# Shaping a nanobody against a DUF2190 family protein

A methionine on a surface loop marks this site, offering a binder both a flexible, nonpolar side chain and a backbone available for hydrogen bonding. It belongs to a DUF2190 family protein from unclassified Candidatus Hydrogenedentes, and the binder is a 112-residue nanobody. All structures and binding changes described here are computed, and none has been measured.

Target sequence: MAFGAMGGPISGLIITCKTPDTGTVALEAGDAVKLTGDYEISNAFAEGDRVFGEAMADCAENGAAVPVRVRGVCVFRYSGTAPAVDGVSGVTPSTEAGRVLVADTSAARGLAVKVNPEAGTVEVLL

Starting nanobody: EVQLVESGGGLVQAGGSLRLSCVASGITISTRDMAWYRQPPGNERDWVATILIDGTFYADSVKGRFTVSRDNAKNTLYLQMNSLEPEDTATYYCWDFRTKIWGQGTLVTVSS

Here is the predicted structure of the unmutated complex.
Amino acid sequence: MAFGAMGGPISGLIITCKTPDTGTVALEAGDAVKLTGDYEISNAFAEGDRVFGEAMADCAENGAAVPVRVRGVCVFRYSGTAPAVDGVSGVTPSTEAGRVLVADTSAARGLAVKVNPEAGTVEVLL
Amino acid sequence: EVQLVESGGGLVQAGGSLRLSCVASGITISTRDMAWYRQPPGNERDWVATILIDGTFYADSVKGRFTVSRDNAKNTLYLQMNSLEPEDTATYYCWDFRTKIWGQGTLVTVSS
């Protein structure tokens, strides 16, 4: 079994979302995003925000369509020191745009299933 | 060990075509979401296209001219570039969503 075949997005759900009509947009593929309105998403987190999904394209334009993975295994960049899979933690937004923290809080989404320290990423089932 | 190796770049006249290749090892591309990026000389890296298991998406600047595809038997991702313009001059990279690994790039120069 090839290691890269384990898990992944084969059964994931990707929907078309849009960037905000105003403000700065600096979205990168692999960013965690929040839902800010009717199919509207942003990678700019504030306290209390929740992760909605993973952006599958870069975008710097307002009001533009972006594919977002909202179900299945997402791959997010984390902030800080490498977390661990504990069977209960999901992710919350980091203060760094588009990044996450592994957490066991009521605001956490999904379940962390793998940490890749060399890539600085965590795989999360949403 | 995951590696991505781009090739197929070169010098081409405006209006011409090139096909870039990204050969993967250590992963099976048929099960991967992947992307192409490019970095024009002296500029930031720009997203070009994303290929998902069940869909493809393109930057507006290349839509209709570039096509991303894969050959699962060769474990290779392709970028077919048609109607090339001088602004397409860049080093082109493939990228794997899961590992966040970049290839080393292949230079495309489009002369007017």

Numbering runs sequentially along each chain and follows no antibody scheme. The methionine is the target's M56. In the starting model, binder D33 and F97 rest against it, and binder T50 hydrogen-bonds to its backbone. Each candidate mutates the parent sequence, meaning the best binder so far.

## Candidate 1: I53M/R98I

From what the model says, I53M/R98I likely diminishes binding. In the parent, I53 in CDR2 lies against target I10, while R98 in CDR3 touches target V75 and forms a salt bridge with target E123. The variant has no reliable docked structure. Isoleucine cannot supply that salt bridge, which is a plausible cost, but the methionine could also be responsible. The parent stays.

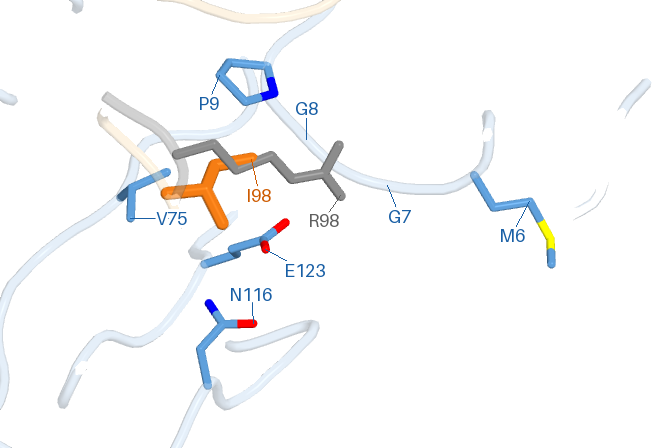
R98I near target V75, N116 and E123, with the old side chain gray, the new one orange and the target's residues blue. The close-ups each come from a single predicted structure, whose polar contacts are dashed; the text follows the consensus of the predictions, so the two can differ.

## Candidate 2: W95Y

The W95Y variant is predicted to bind the target worse. W95, at the base of CDR3, covers target A29, and with tyrosine there the binder finds no convincing placement. An alanine offers little surface, so the broad indole may be needed to reach and cover it. Tryptophan is kept.

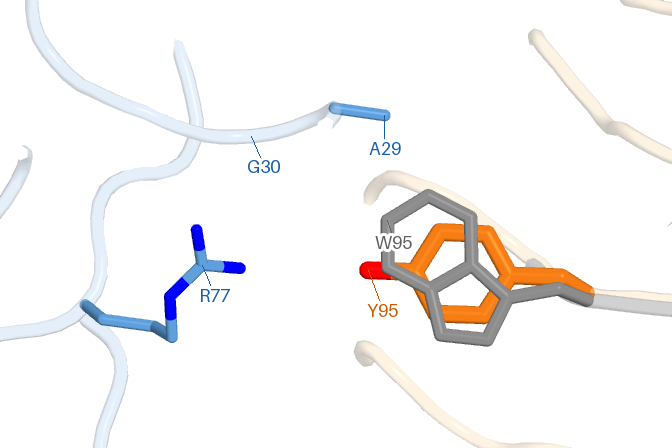
W95Y beside target A29, G30 and R77.

## Candidate 3: I53L/F57D

The binder with I53L/F57D should bind less avidly than the parent sequence. Both positions are in CDR2, where I53 meets target I10 and F57 lies on target P67. The variant's orientation is uncertain. Putting a carboxylate against a proline ring looks more disruptive than exchanging leucine for isoleucine, although the pair cannot separate the effects. Neither is kept.

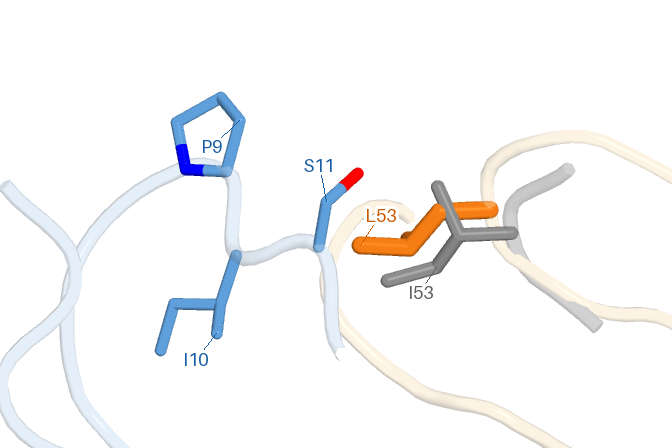
I53L next to target P9, I10 and S11.

## Candidate 4: F57M

Following F57M, predicted binding is reduced. This time the residue facing target P67 changes alone and stays nonpolar, yet no dependable complex emerges. Aromatic rings stack well on proline, so the flat face of phenylalanine may matter beyond its hydrophobicity. F57 remains.

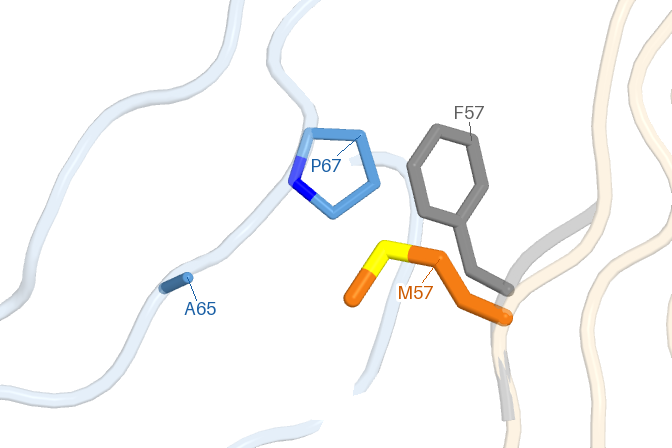
F57M with target A65 and P67.

## Candidate 5: T31Q/M34F

By the model's account, T31Q/M34F likely enhances binding. Both mutations are in CDR1. T31 only grazes target G4, A5, P9 and I10, and Q31 likewise just brushes P9 and I10. Position 34 has no consistent contact with the target as either residue.

These contacts do not explain the gain. Phenylalanine might support the loop from within the nanobody, but that is conjecture, and neither mutation can take the credit alone. Both enter the parent sequence.

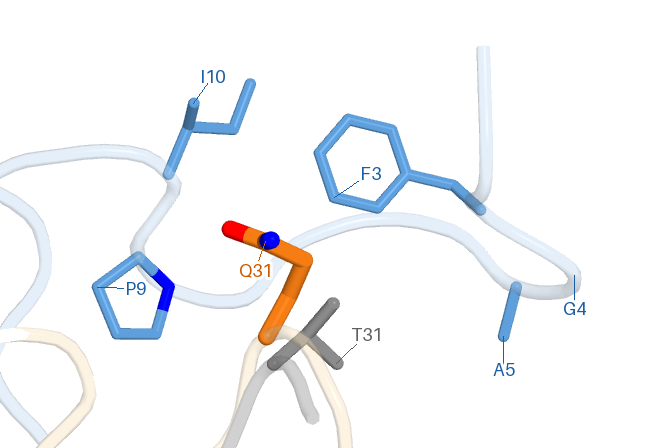
T31Q near target G4, A5, P9 and I10.

## Candidate 6: L52I/F97V

The L52I/F97V variant is expected to bind much worse. In the parent, L52 in CDR2 touches target I14 and M56, and F97 in CDR3 spans target A29 and M56. The variant cannot be placed with confidence. Valine is probably too short to span that patch, though branching near the backbone at position 52 could also interfere. Both mutations are dropped.

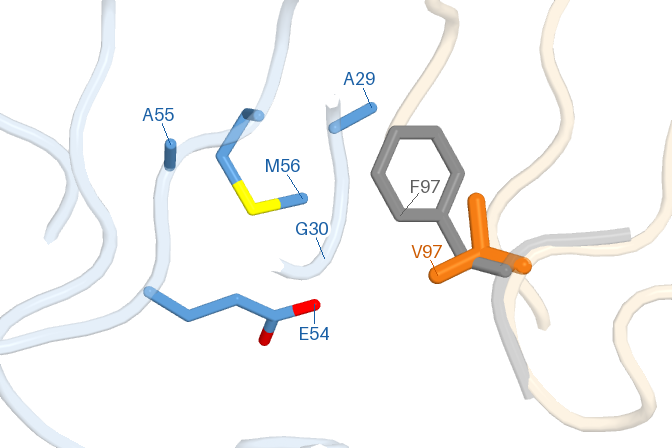
F97V facing target A29, G30 and M56.

## Candidate 7: F57V

With F57V, the binder should hold the target far less avidly than its parent does. The ring that lay on target P67 gives way to a small branched group, and no clear binding mode survives. Together with F57M, this suggests that nonpolar character alone is insufficient here. The parent is unchanged.

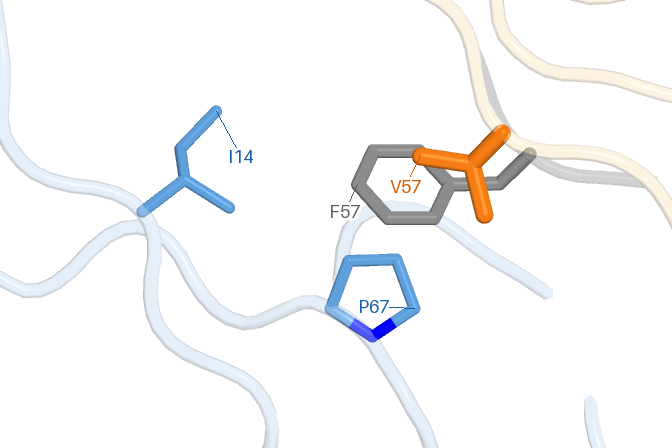
F57V alongside target I14 and P67.

## Candidate 8: K100R

After K100R, computed binding is greatly enhanced. In the current parent, K100 in CDR3 lies along target R77 and T121, close to the positive charge of R77. Arginine keeps the T121 contact, reaches target A119 and hydrogen-bonds to the backbone of target V75, a bond that lysine made in the starting design but lacks in this parent. Elsewhere, binder L52 loses its contact with target M56.

The like charge of R77 is still nearby, so relief of repulsion is an unlikely explanation. More probably, the longer side chain and its planar guanidinium are better at combining packing with a backbone hydrogen bond. R100 is carried forward.

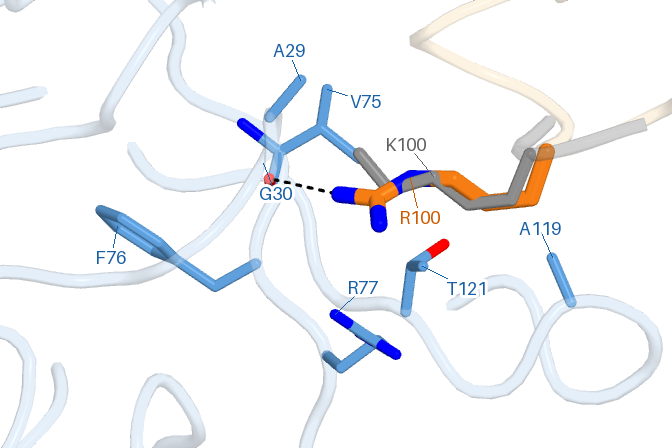
K100R among target V75, R77, A119 and T121.

## Candidate 9: F57S/R100S

The model indicates that F57S/R100S likely diminishes binding sharply. F57 now covers target I14 as well as P67, and R100 holds the backbone of target V75. No trustworthy complex is found with the serines, which are presumably too short for either job. The loss cannot be divided between them, and the parent stands.

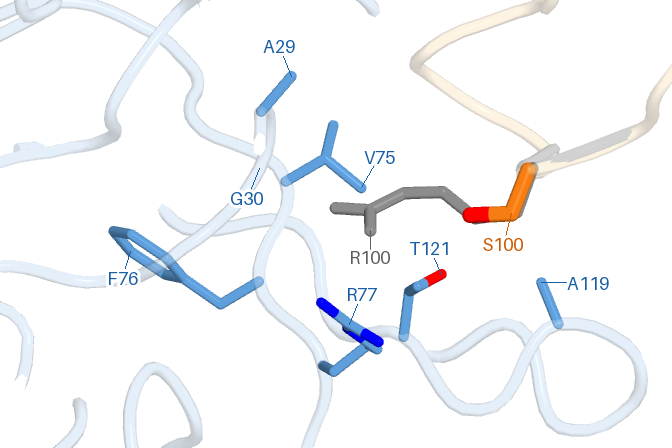
R100S, with the variant laid onto the earlier design's pose, near target V75, R77, A119 and T121.

## Candidate 10: L52M

The L52M variant is predicted to bind about the same. L52 touches target I14, whereas methionine reaches both I14 and M56, and binder D33 also regains contact with M56. The flexible chain evidently fits, but the extra packing brings no clear benefit, suggesting that bulk here contributes little. Leucine stays.

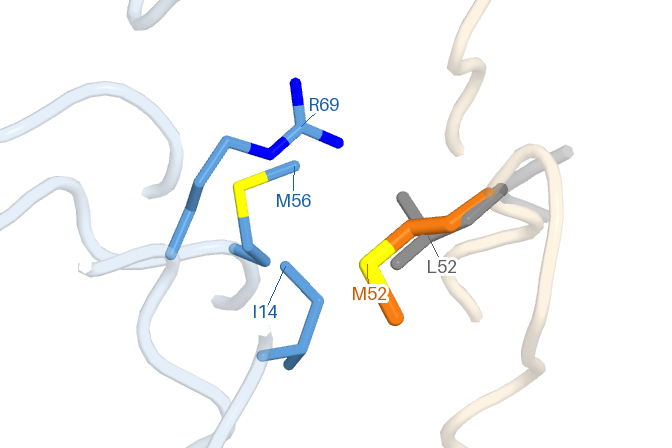
L52M with target I14, M56 and R69.

## Candidate 11: F57R/R100T

The F57R/R100T binder should bind much less avidly than the parent sequence. It puts a charge where a ring covered target I14 and P67, and a short side chain where arginine reached target V75, A119 and T121. Its placement is unresolved. Either mutation could account for this, and neither is adopted.

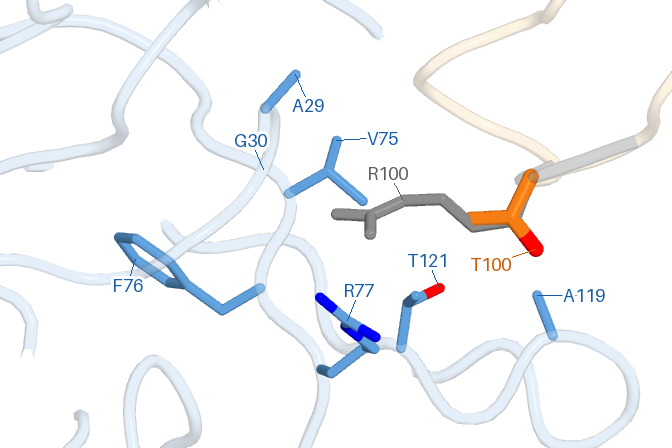
R100T in the variant superposed on the earlier design's pose, with target V75, R77, A119 and T121.

## Candidate 12: T50P/F97T

Following T50P/F97T, predicted binding falls steeply. Both original residues engage target M56: T50 in CDR2 bonds to its backbone, while F97 packs against it and target A29. The variant gives no credible docking. Proline has no hydrogen-bond donor and may distort the binder's strand, and threonine offers far less nonpolar surface than phenylalanine, so both are suspect. The parent is retained.

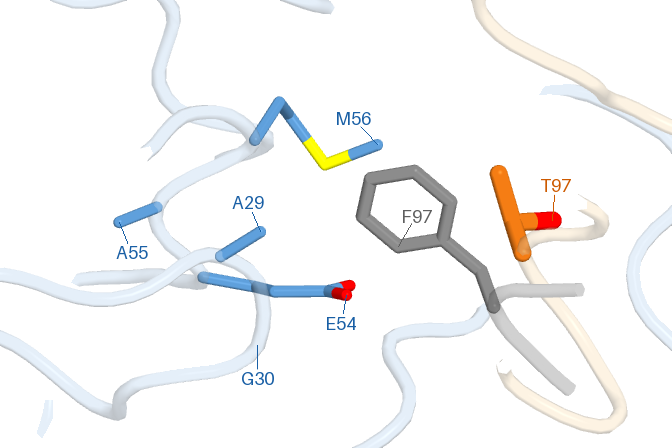
F97T opposite target A29, G30 and M56.

## Candidate 13: R98E

According to the model, R98E likely weakens binding severely. R98 in this parent forms a salt bridge with target E123, lies against target G7 and hydrogen-bonds to the backbone of target M6. With glutamate, no well-defined complex remains. A negative charge might have suited nearby target K114, but the result suggests that pairing with E123 and donating hydrogen bonds matter more. R98 stays.

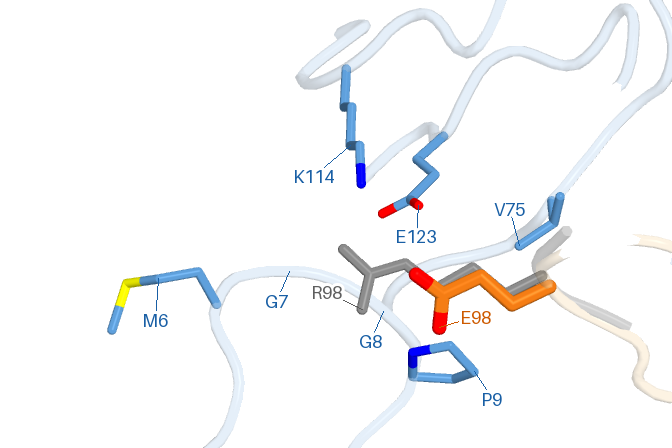
R98E near target M6, G7, K114 and E123.

## Candidate 14: R100L

The R100L variant is expected to bind far worse, and it has no reliable placement. Leucine removes the like charge beside target R77 and could in principle pack on target A119 or T121, but its side chain cannot bond to the V75 backbone. This single mutation supports the idea that position 100 needs length and a polar tip. Arginine is kept.

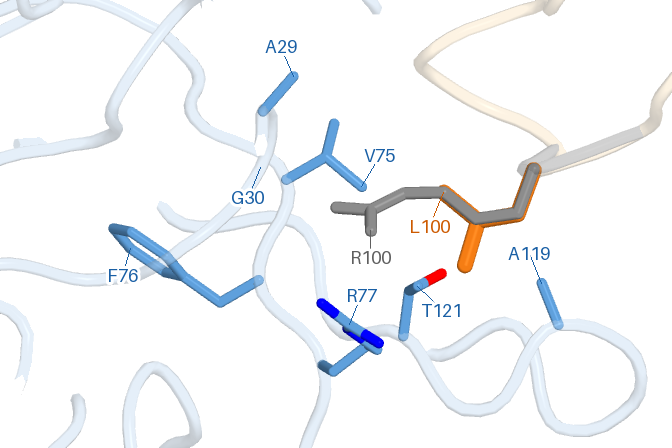
R100L, with the variant overlaid on the earlier design's pose, beside target V75, R77, A119 and T121.

## Candidate 15: D54S/F97L

With D54S/F97L, the binder should bind far less avidly than its parent. D54 in CDR2 only skims target G12, while F97 covers target A29 and M56. The variant's binding mode is again uncertain. Losing the ring is the more obvious explanation, but F97 has changed only alongside other mutations, and the aspartate may matter more than its light contact implies. Neither change is kept.

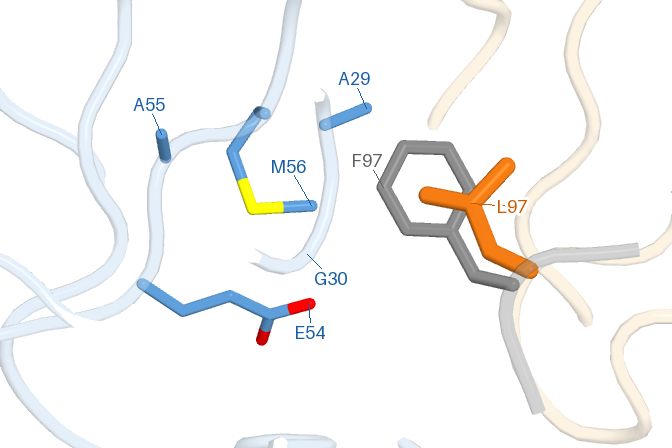
F97L by target A29, G30 and M56.

## Candidate 16: Q31T/L52A

After Q31T/L52A, predicted binding is enhanced. Position 31 returns to its original threonine and remains peripheral, brushing target G7, G8 and P9. A52 gives up leucine's packing on target I14 and only lightly touches I14, M56 and R69. Around it, binder D33 and T50 gain packing on target M56, and binder D54 settles against target G12, although binder R98 loses its bond to the target M6 backbone.

A smaller residue at 52 may let its neighbours approach more closely, but the effect cannot be separated from that of Q31T. Both mutations are carried forward.

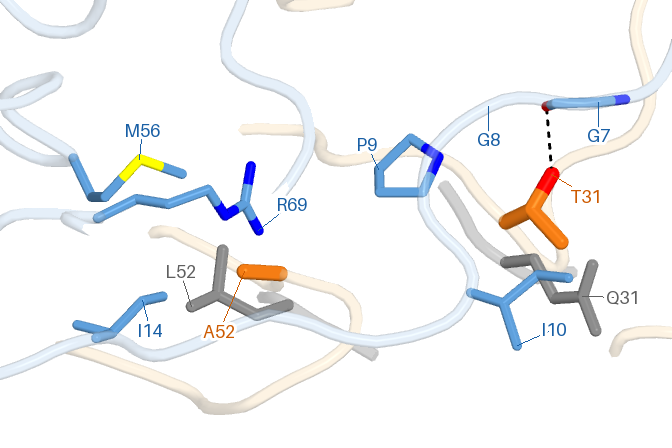
Q31T/L52A with target G7, G8, P9, I14, M56 and R69.

## The final design

Candidate 16 is the best design overall. It differs from the start by M34F/L52A/K100R, has a confidently modelled interface and is predicted to bind far better.

Final nanobody: EVQLVESGGGLVQAGGSLRLSCVASGITISTRDFAWYRQPPGNERDWVATIAIDGTFYADSVKGRFTVSRDNAKNTLYLQMNSLEPEDTATYYCWDFRTRIWGQGTLVTVSS

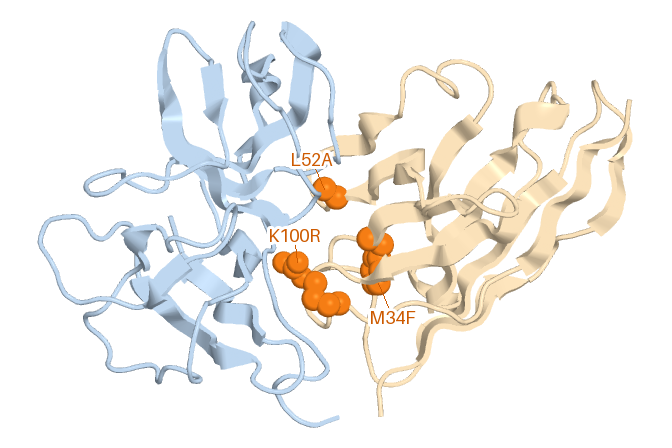
The whole final complex, with the target pale blue, the binder pale orange and the side chains that differ from the start as orange spheres.

## What this target wants from a binder

The predictions favor aromatic side chains over the target's nonpolar patches. Binder F57 covers target I14 and P67, and binder W95 covers target A29; single substitutions at both positions lower predicted binding. Binder F97, across target A29, G30 and M56, also looks worth keeping, though its evidence comes from paired mutations.

They also favor arginine at binder positions 98 and 100. R98 pairs with target E123, while R100 bonds to the target V75 backbone and packs on R77, A119 and T121 despite the neighbouring positive charge.

In the final model, binder T50 bonds to the target M56 backbone, binder D33 and D54 form salt bridges with target R69, and binder I53 lies along target P9 to S11. Framework Y37 and W47 meet target D58. These contacts are worth preserving, although none is tested in isolation. Binder position 52 appears to need no bulk, and the role of F34 remains unexplained.

The predictions argue against losing the ring at 57, shrinking the one at 95, reversing the charge at 98, or placing a short or purely nonpolar side chain at 100.